The binder covered one helix of a bacterial N-acetylmuramoyl-L-alanine amidase, together with the loops around it. On this surface, leucine and tryptophan side chains formed a nonpolar patch among several basic residues, and the loops offered exposed backbone for hydrogen bonds.

Target sequence: MKLAALGLLLALAGCATTSTGLRAPEIISVDAWGGSTVASSMPPQRIDHITLHHQGEVWKEGTDVQAYLRRLQQWSRLTKRWADIPYHYVIAPDGRIYAARPLTQAGDTNTEYDPRGHALVMLVGNFEEQQPTAAQLHAAVALTAWLAREHKLGLDAIASHKDHSAQTVCPGKNLYAYLASGWFKAEVAKRL

Starting minibinder, 63 residues: MKEKKKLTLEEAVELALKRISRDPPSKEELEEIAKEMEEEGAKFYLYDGGLAFEYNGELRYDF

The two are predicted to dock like this:
């Protein structure tokens, strides 16, 4: 029973490193872009996937992102009768990250897969026709790393819409290429 | 080119209520949203079998 004190010191050192780990990226709140906070009658979800999406529409330079989000919330509720915007986070071409549906609430999709348990991250644009910006890619990496850390997820939890559904090309070939090459997960791994 | 048919606010809400979803907005919530959109200049249409809306001549109908 000679070295019990040494084992205790190593345990204390381990605890300190976890408290100084990955910081949340800056996320623009629903209130800040003029959206509505939407309550849910559904039980809170547990996150076990991080799933990339694209908008699916060609984004024009100079479009007001915050006005788009306000419209998307109205549109989602009225025309789709969804509770809210179907995604949890939206990433603009300049790399700014916007909060959308609360992460405790399940997202929605037009396709057959069950989005419960998925943190849905949408990048603005149509990546069948456009390239994601470097700013969008870096923001998506940072957000995904933070989500993976917060929810204790490995790299195998990171995928895209078309990895879960055969009914879609989402997240678009040009964004999907970064997943298929291994680049996206490698960048996320650097931050874990 | 498909034709659009203008809807009243009440007709737009009635069309929206036909959709089935998890944790949907109530009729009252849809009425409030439609009223707010109309005050912002939206017009509602039946287009391609579904609810669409138009701002400043731009029709939004599928996503």
């Amino acid at each position: 029973m000679k070295l019990a004190a040494l084992g205790l010191l190593l345990a204390l050192a381990g605890c300190a490193t976890t408290s100084t780990g990955l910081r949340a990226p800056e996320i623009i709140s629903v209130d800040a872009w003029g959206g509505s906070t939407v309550a849910s009658s559904m039980p809170p979800q547990r996150i076990d996937h991080i799933t990339l999406h694209h908008q699916g529409e060609v984004w024009k330079e100079g479009t007001d992102v915050q006005a788009y989000l306000r419209r998307l919330q109205q549109w989602s509720r009225l025309t789709k009768r969804w509770a809210d915007i179907p995604y949890h986070y939206v990433i603009a071409p300049d790399g700014r990250i916007y909060a959308a549906r609360p992460l405790t609430q399940a997202g929605d999709t037009n396709t057959e897969y069950d989005p419960r348990g998925h943190a849905l991250v949408m990048l603005v644009g149509n990546f069948e026709e456009q390239q994601p910006t470097a700013a969008q890619l870096h923001a998506a990496v940072a957000l995904t790393a933070w989500l993976a850390r917060e929810h204790k997820l490995g790299l195998d939890a990171i995928a895209s819409h078309k990895d879960h559904s055969a009914q879609t090309v989402c997240p678009g070939k040009n964004l999907y290429a970064y997943l298929a090459s291994g680049w996206f997960k490698a960048e996320v791994a650097k931050r874990l | 080119m498909k034709e659009k048919k203008k809807l009243t606010l009440e007709e737009a809400v009635e069309l929206a209520l036909k959709r089935i979803s998890r944790d949907p907005p109530s009729k009252e919530e849809l009425e409030e949203i439609a009223k707010e959109m109309e005050e912002e200049g939206a017009k509602f249409y039946l287009y391609d079998g579904g609810l669409a809306f138009e701002y400043n001549g731009e029709l939004r109908y599928d996503f």

Two helices and two strands of the binder enclosed the target's Leu78, with Trp75 covered alongside. A binder loop spanning positions 19 to 25 lay against the target's Arg81 and reached toward Asp108. Each step introduced mutations into the template, the best binder design up to that point. All structures and binding effects described here were computed, not measured.

## Step 1: Ala16 and Arg22

The binder's Ala16 was changed to Phe and Arg22 to Ser. Ala16 had rested on the target's Leu78. Arg22 had formed a salt bridge with the target's Asp108 and hydrogen bonds to the backbone of Ala106 and Gly107, close to the like charge of Arg101. The variant scored far below the template. It had no reliable modelled position on the target, and the two mutations could not yet be judged separately.

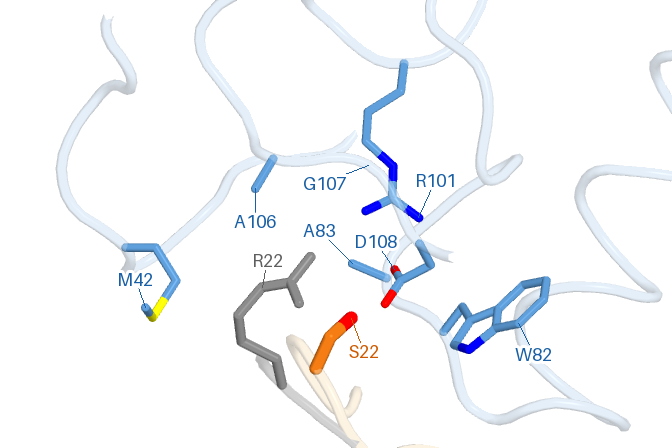
Arg22 to Ser, overlaid on the template's pose, with the old side chain gray, the new one orange, and target residues including Arg101, Gly107 and Asp108 blue. Here and below, any dashes link polar atoms that lie close in one sampled model; the text follows the consensus of the predictions, so the two can differ.

## Step 2: Arg22 to Leu

Arg22, the binder's partner for the target's Asp108, was changed to Leu on its own. This design was predicted to bind more weakly than the template. Leu22 only grazed the target's Ala83, and the likely cost was the loss of the salt bridge and hydrogen bonds, which a hydrocarbon side chain cannot form.

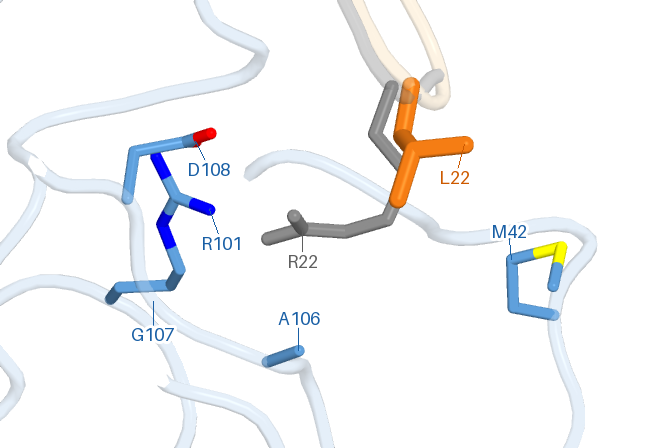
Arg22 to Leu, with the target's Met42, Arg101 and Asp108.

## Step 3: Arg22 to Phe

The same arginine, with its polar links to target residues 106 to 108, was replaced by Phe. The variant ranked far lower than the template. No dependable pose emerged, but a rigid, uncharged ring was presumably a poor match for a carboxylate and exposed backbone.

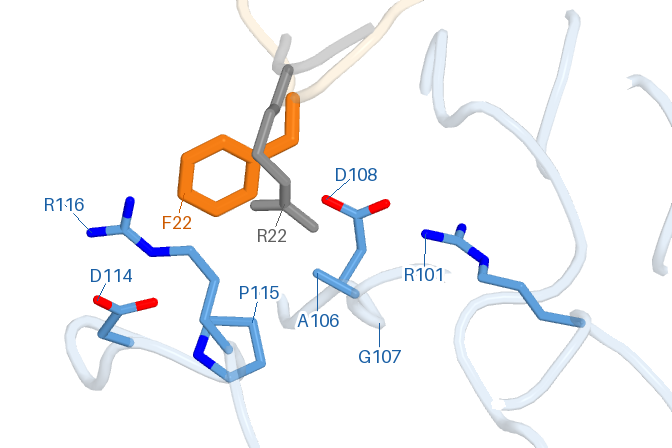
Arg22 to Phe, with the target's Asp108, Pro115 and Arg116.

## Step 4: Arg22 to Ser

Arg22 to Ser was next made alone, at the position that had reached the target's Asp108. The mutation was predicted to be deleterious. Ser22, probably too short to span the gap, made no lasting contact. Elsewhere, the binder's Ser21 settled against the target's Arg81, and its Phe63 took over from Pro25 on the target's Trp82. The larger fall in step 1 suggested that Phe16 had added a penalty of its own, perhaps through crowding.

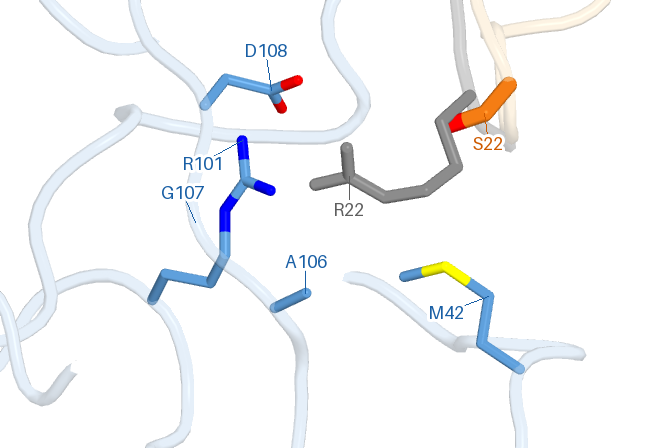
Arg22 to Ser, with the target's Ala106, Gly107 and Asp108.

## Step 5: Pro25 to Ala

The binder's Pro25 was changed to Ala. It had lain against the target's Arg77, Arg81 and Trp82, with a backbone hydrogen bond to Arg81. Much weaker binding was predicted, and the complex could not be modelled with confidence. Alanine may have offered too little nonpolar surface for these large neighbours.

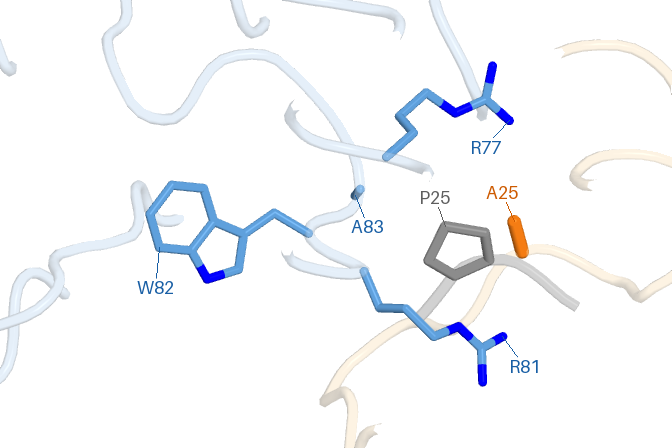
Pro25 to Ala, with the target's Arg77, Arg81, Trp82 and Ala83.

## Step 6: Arg22 and Phe53

Arg22 to Phe was combined with Phe53 to Leu. The arginine had paired with the target's Asp108, while Phe53, on the binder's second strand, had touched the target's Trp75 and Thr79. The pair scored far below the template, with no clear binding geometry. Since Phe22 alone had caused a large fall, little could be learned about Leu53.

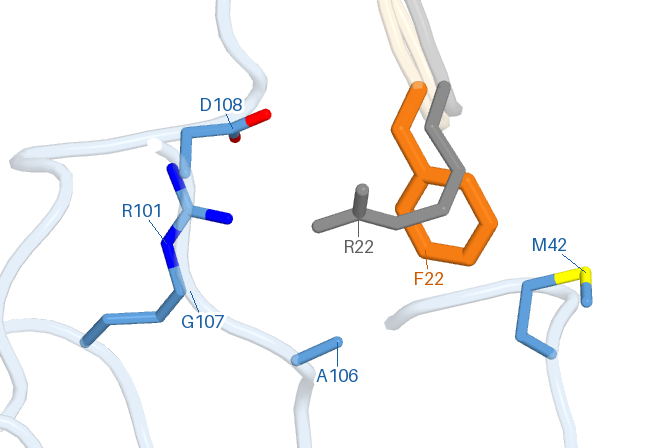
Arg22 to Phe, with the target's Met42, Arg101 and Asp108.

## Step 7: Ser21 and Phe63

Ser21 was changed to Val and Phe63 to His. The serine had hydrogen-bonded to the backbone of the target's Arg81. Phe63, at the binder's C terminus, had contacted the target's Trp75 and Lys80 and bonded through its backbone to Asn110. The design ranked far lower, and its placement was uncertain. Losing the hydroxyl, making the terminal ring more polar, or both could have been responsible.

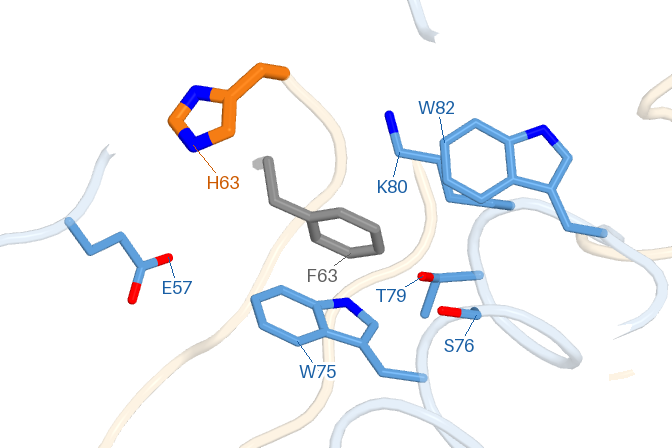
Phe63 to His, overlaid on the template's pose, with the target's Trp75, Lys80 and Trp82.

## Step 8: Arg19 to Pro

In the binder's loop, Arg19 became Pro. It had leaned on the target's Lys80 and Arg81 and hydrogen-bonded with both, despite sharing their charge. The mutation was predicted to be strongly deleterious, leaving no trustworthy pose. Proline lacks both a polar side chain and a backbone NH, and its ring may also have distorted the loop.

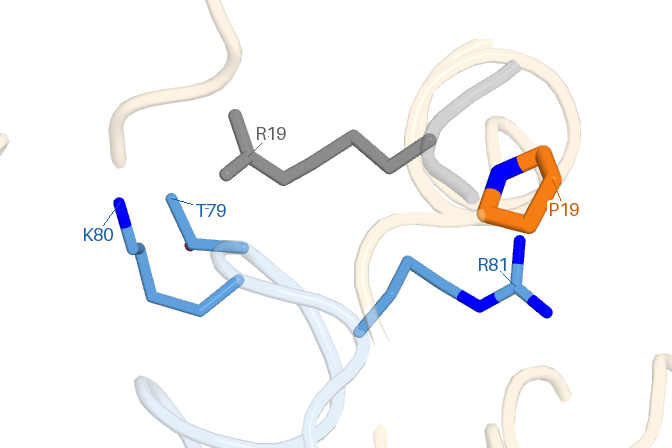
Arg19 to Pro, with the target's Thr79, Lys80 and Arg81.

## Step 9: Tyr61 to Ser

Tyr61, a binder loop residue with no persistent target contact, was changed to Ser. The variant was predicted to bind more tightly and became the template. Ser61 made no stable contact either, and the binder's Tyr55 lost its hydrogen bond to the target's Arg71. The contacts did not explain the gain.

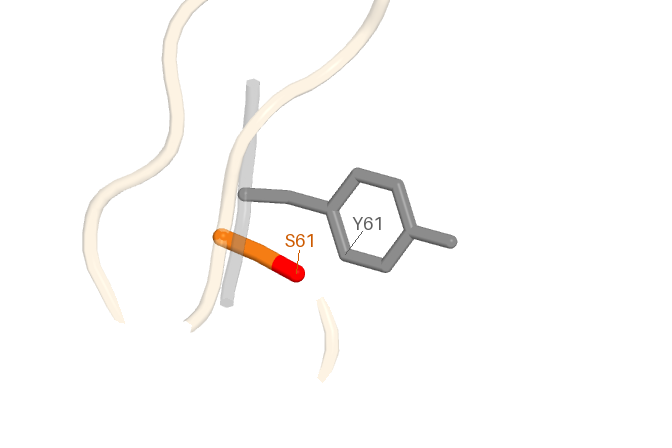
Tyr61 to Ser, with no target residue near enough to be drawn.

## Step 10: Leu17 and Ile33

Leu17 was changed to Ile and Ile33 to Pro. The backbone of Leu17 had bonded to the target's Arg81, and Ile33 had rested against the target's Gln74 and Arg77. This variant scored far below the new template and could not be placed reliably. Proline probably disturbed the binder's second helix, although a contribution from Ile17 could not be excluded.

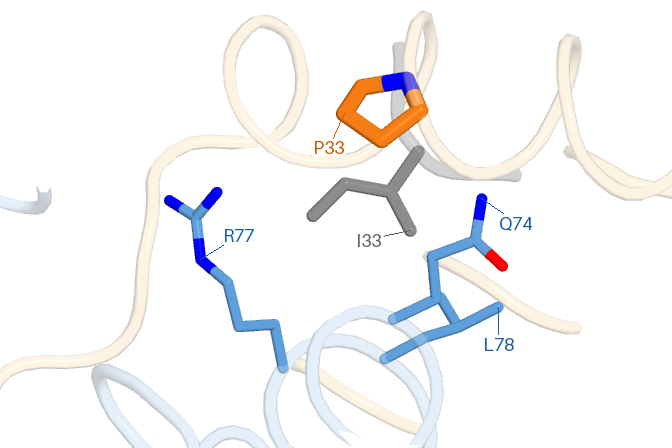
Ile33 to Pro, overlaid on the template's pose, with the target's Gln74, Arg77 and Leu78.

## Step 11: Ser21 and Arg22

Ser21 to Phe accompanied Arg22 to Ser. On the target, the original serine had engaged the backbone of Arg81, and the arginine Gly107 and Asp108. The design was predicted to bind much more weakly, with its orientation unresolved. Removing two adjacent polar anchors plausibly left the loop poorly attached.

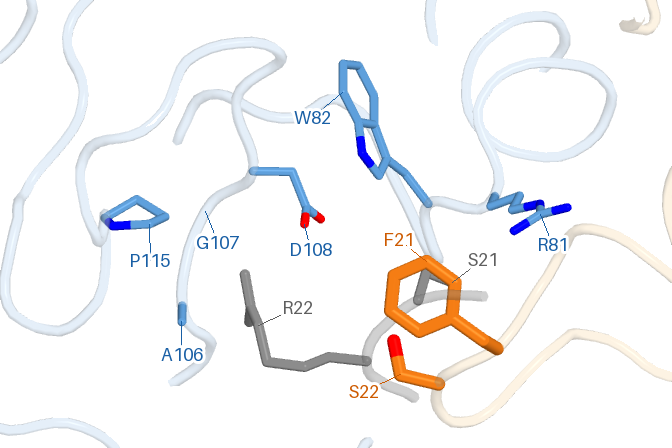
Ser21 to Phe and Arg22 to Ser, with the target's Arg81, Trp82, Gly107 and Asp108.

## Step 12: Pro25 and Asp62

Pro25 was changed to Leu and Asp62 to Ala. The proline had contacted the target's Arg77, Arg81 and Trp82, whereas the aspartate had only brushed the target's Glu57. The variant ranked higher, and both mutations entered the template.

Leu25 kept the backbone hydrogen bond to Arg81 and spread over the target's Val38, Arg77, Trp82 and Ala83. Ala62 lightly touched the target's Glu57 and Trp75. The binder's Arg22 gained contact with the target's Arg116, while its Arg19 lost a hydrogen bond to the target's Lys80 and its Glu29 a salt bridge to Arg77. Leucine may have filled space that alanine could not in step 5, and removing an acid near Glu57 may have eased repulsion, but neither mutation was tested alone.

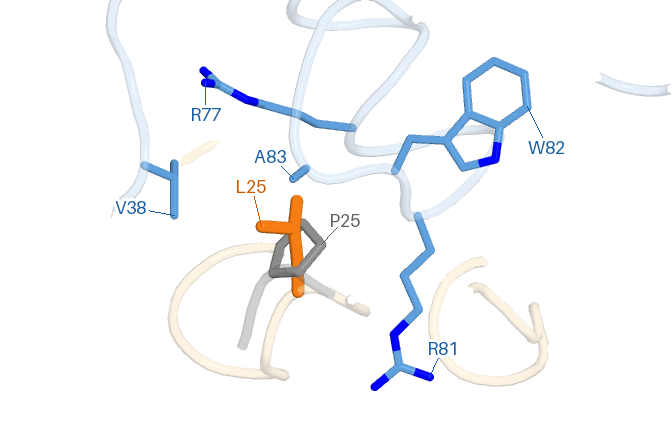
Pro25 to Leu, with the target's Val38, Arg77, Trp82 and Ala83.

## Step 13: Ile33 and Ala34

On the binder's second helix, Ile33 became Tyr and Ala34 became Ile. The former had met the target's Gln74 and Arg77, the latter its Leu78. Together the mutations were predicted to be highly deleterious, and no convincing complex was obtained. The larger side chains probably lacked room between the closely fitted helices.

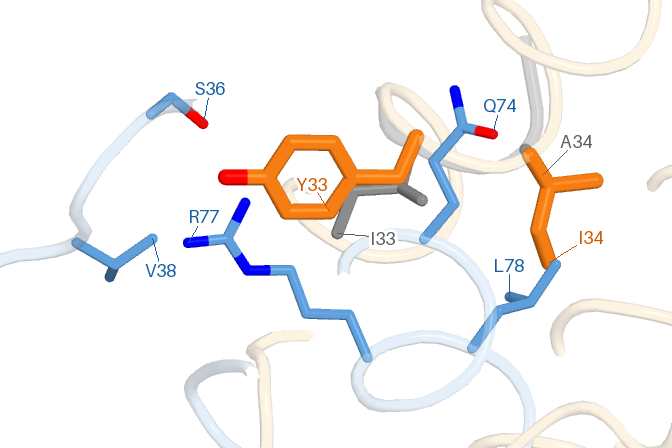
Ile33 to Tyr and Ala34 to Ile, overlaid on the template's pose, with the target's Gln74, Arg77 and Leu78.

## Step 14: Arg19 and Phe53

Arg19 was changed to Asn and Phe53 to Val. In this template, Arg19 had lain against the target's Lys80 and Arg81, and Phe53 against the target's Trp75 and Leu78. The design scored above the template and replaced it.

Asn19 retained the packing and the backbone hydrogen bond to Arg81, and added a bond to the backbone of the target's Thr79. Val53 touched only Trp75, and the binder's Leu25 lost contact with the target's Trp82. A neutral amide plausibly relieved repulsion from Lys80 while still bonding to backbone, though its effect could not be separated from that of Val53.

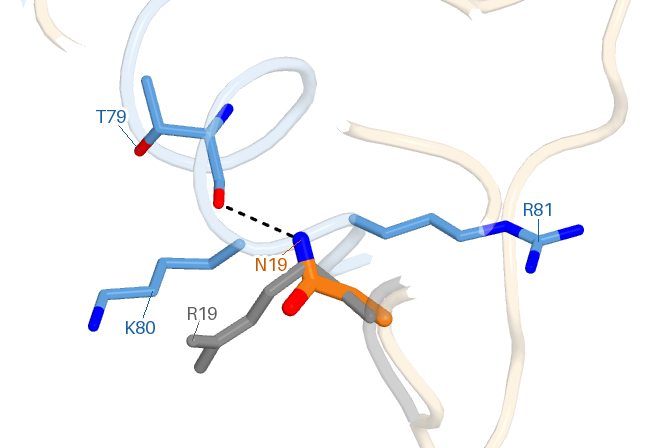
Arg19 to Asn, with the target's Thr79, Lys80 and Arg81.

## Step 15: Leu30 to Glu

The binder's Leu30, which had nestled against the target's Leu78 and Arg81, was changed to Glu. The variant ranked far lower and had no well-defined pose. Despite the arginines nearby, the cost of burying a carboxylate beside Leu78 probably outweighed any attraction.

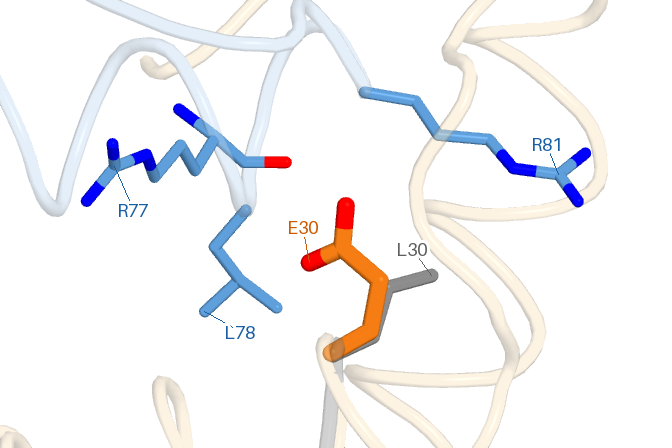
Leu30 to Glu, overlaid on the template's pose, with the target's Arg77, Leu78 and Arg81.

## Step 16: Asn19 and Glu40

Asn19 to Leu was paired with Glu40 to Tyr. Asn19 had hydrogen-bonded with the target's Thr79 and Arg81, while Glu40 had made a salt bridge to the target's Arg71 and a hydrogen bond to Gln74. Binding was predicted to be much weaker, and the template was retained. The new contacts were uncertain, but either the lost amide or the lost charge could have accounted for the fall.

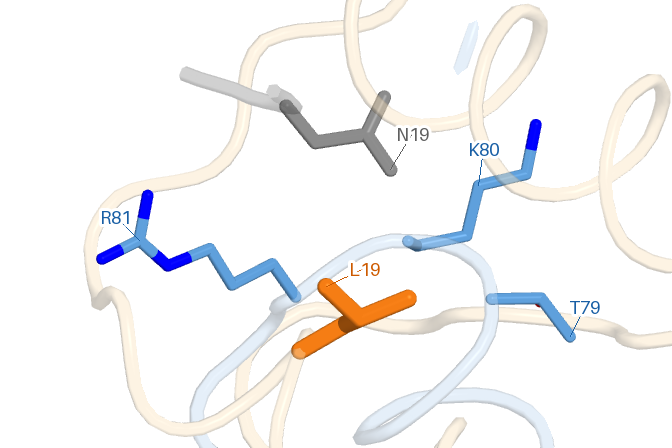
Asn19 to Leu, overlaid on the template's pose, with the target's Thr79, Lys80 and Arg81.

## What the predictions favored

The best design came from step 14 and ranked far higher than the start, with a confidently predicted interface. It carried Arg19 to Asn, Pro25 to Leu, Phe53 to Val, Tyr61 to Ser and Asp62 to Ala.

Final sequence: MKEKKKLTLEEAVELALKNISRDPLSKEELEEIAKEMEEEGAKFYLYDGGLAVEYNGELRSAF

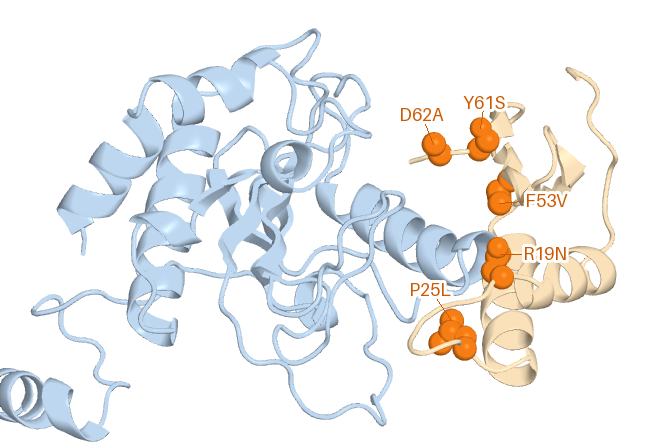
The whole final complex, with the target pale blue, the binder pale orange, and side chains that differ from the start as orange spheres.

The predictions favored a close, nonpolar fit around the target's Leu78, supplied by the binder's Ala16, Leu30, Ala34, Met37, Phe44 and Leu51. Beside these, the binder's Ile33 met the target's Gln74 and Arg77, its Val53 and Phe63 covered Trp75, and its acidic Glu40 paired with Arg71. Among these positions, only 30 was mutated in isolation.

In the binder's loop, the clearest preference was for Arg22, which reached the target's Asp108 and outranked Leu, Phe and Ser. Largely on the evidence of paired mutations, the predictions also favored a neutral hydrogen-bonding side chain at position 19, a small polar one at 21, and a nonpolar one larger than alanine at 25, all gathered around the target's Arg81.

The changes to avoid in the binder, by these predictions, were replacing the loop's polar anchors with nonpolar groups, shrinking position 25 and putting an acid at 30. Proline in the second helix and added bulk at 16, 33 or 34 also appeared unfavorable, although each was seen only alongside another mutation.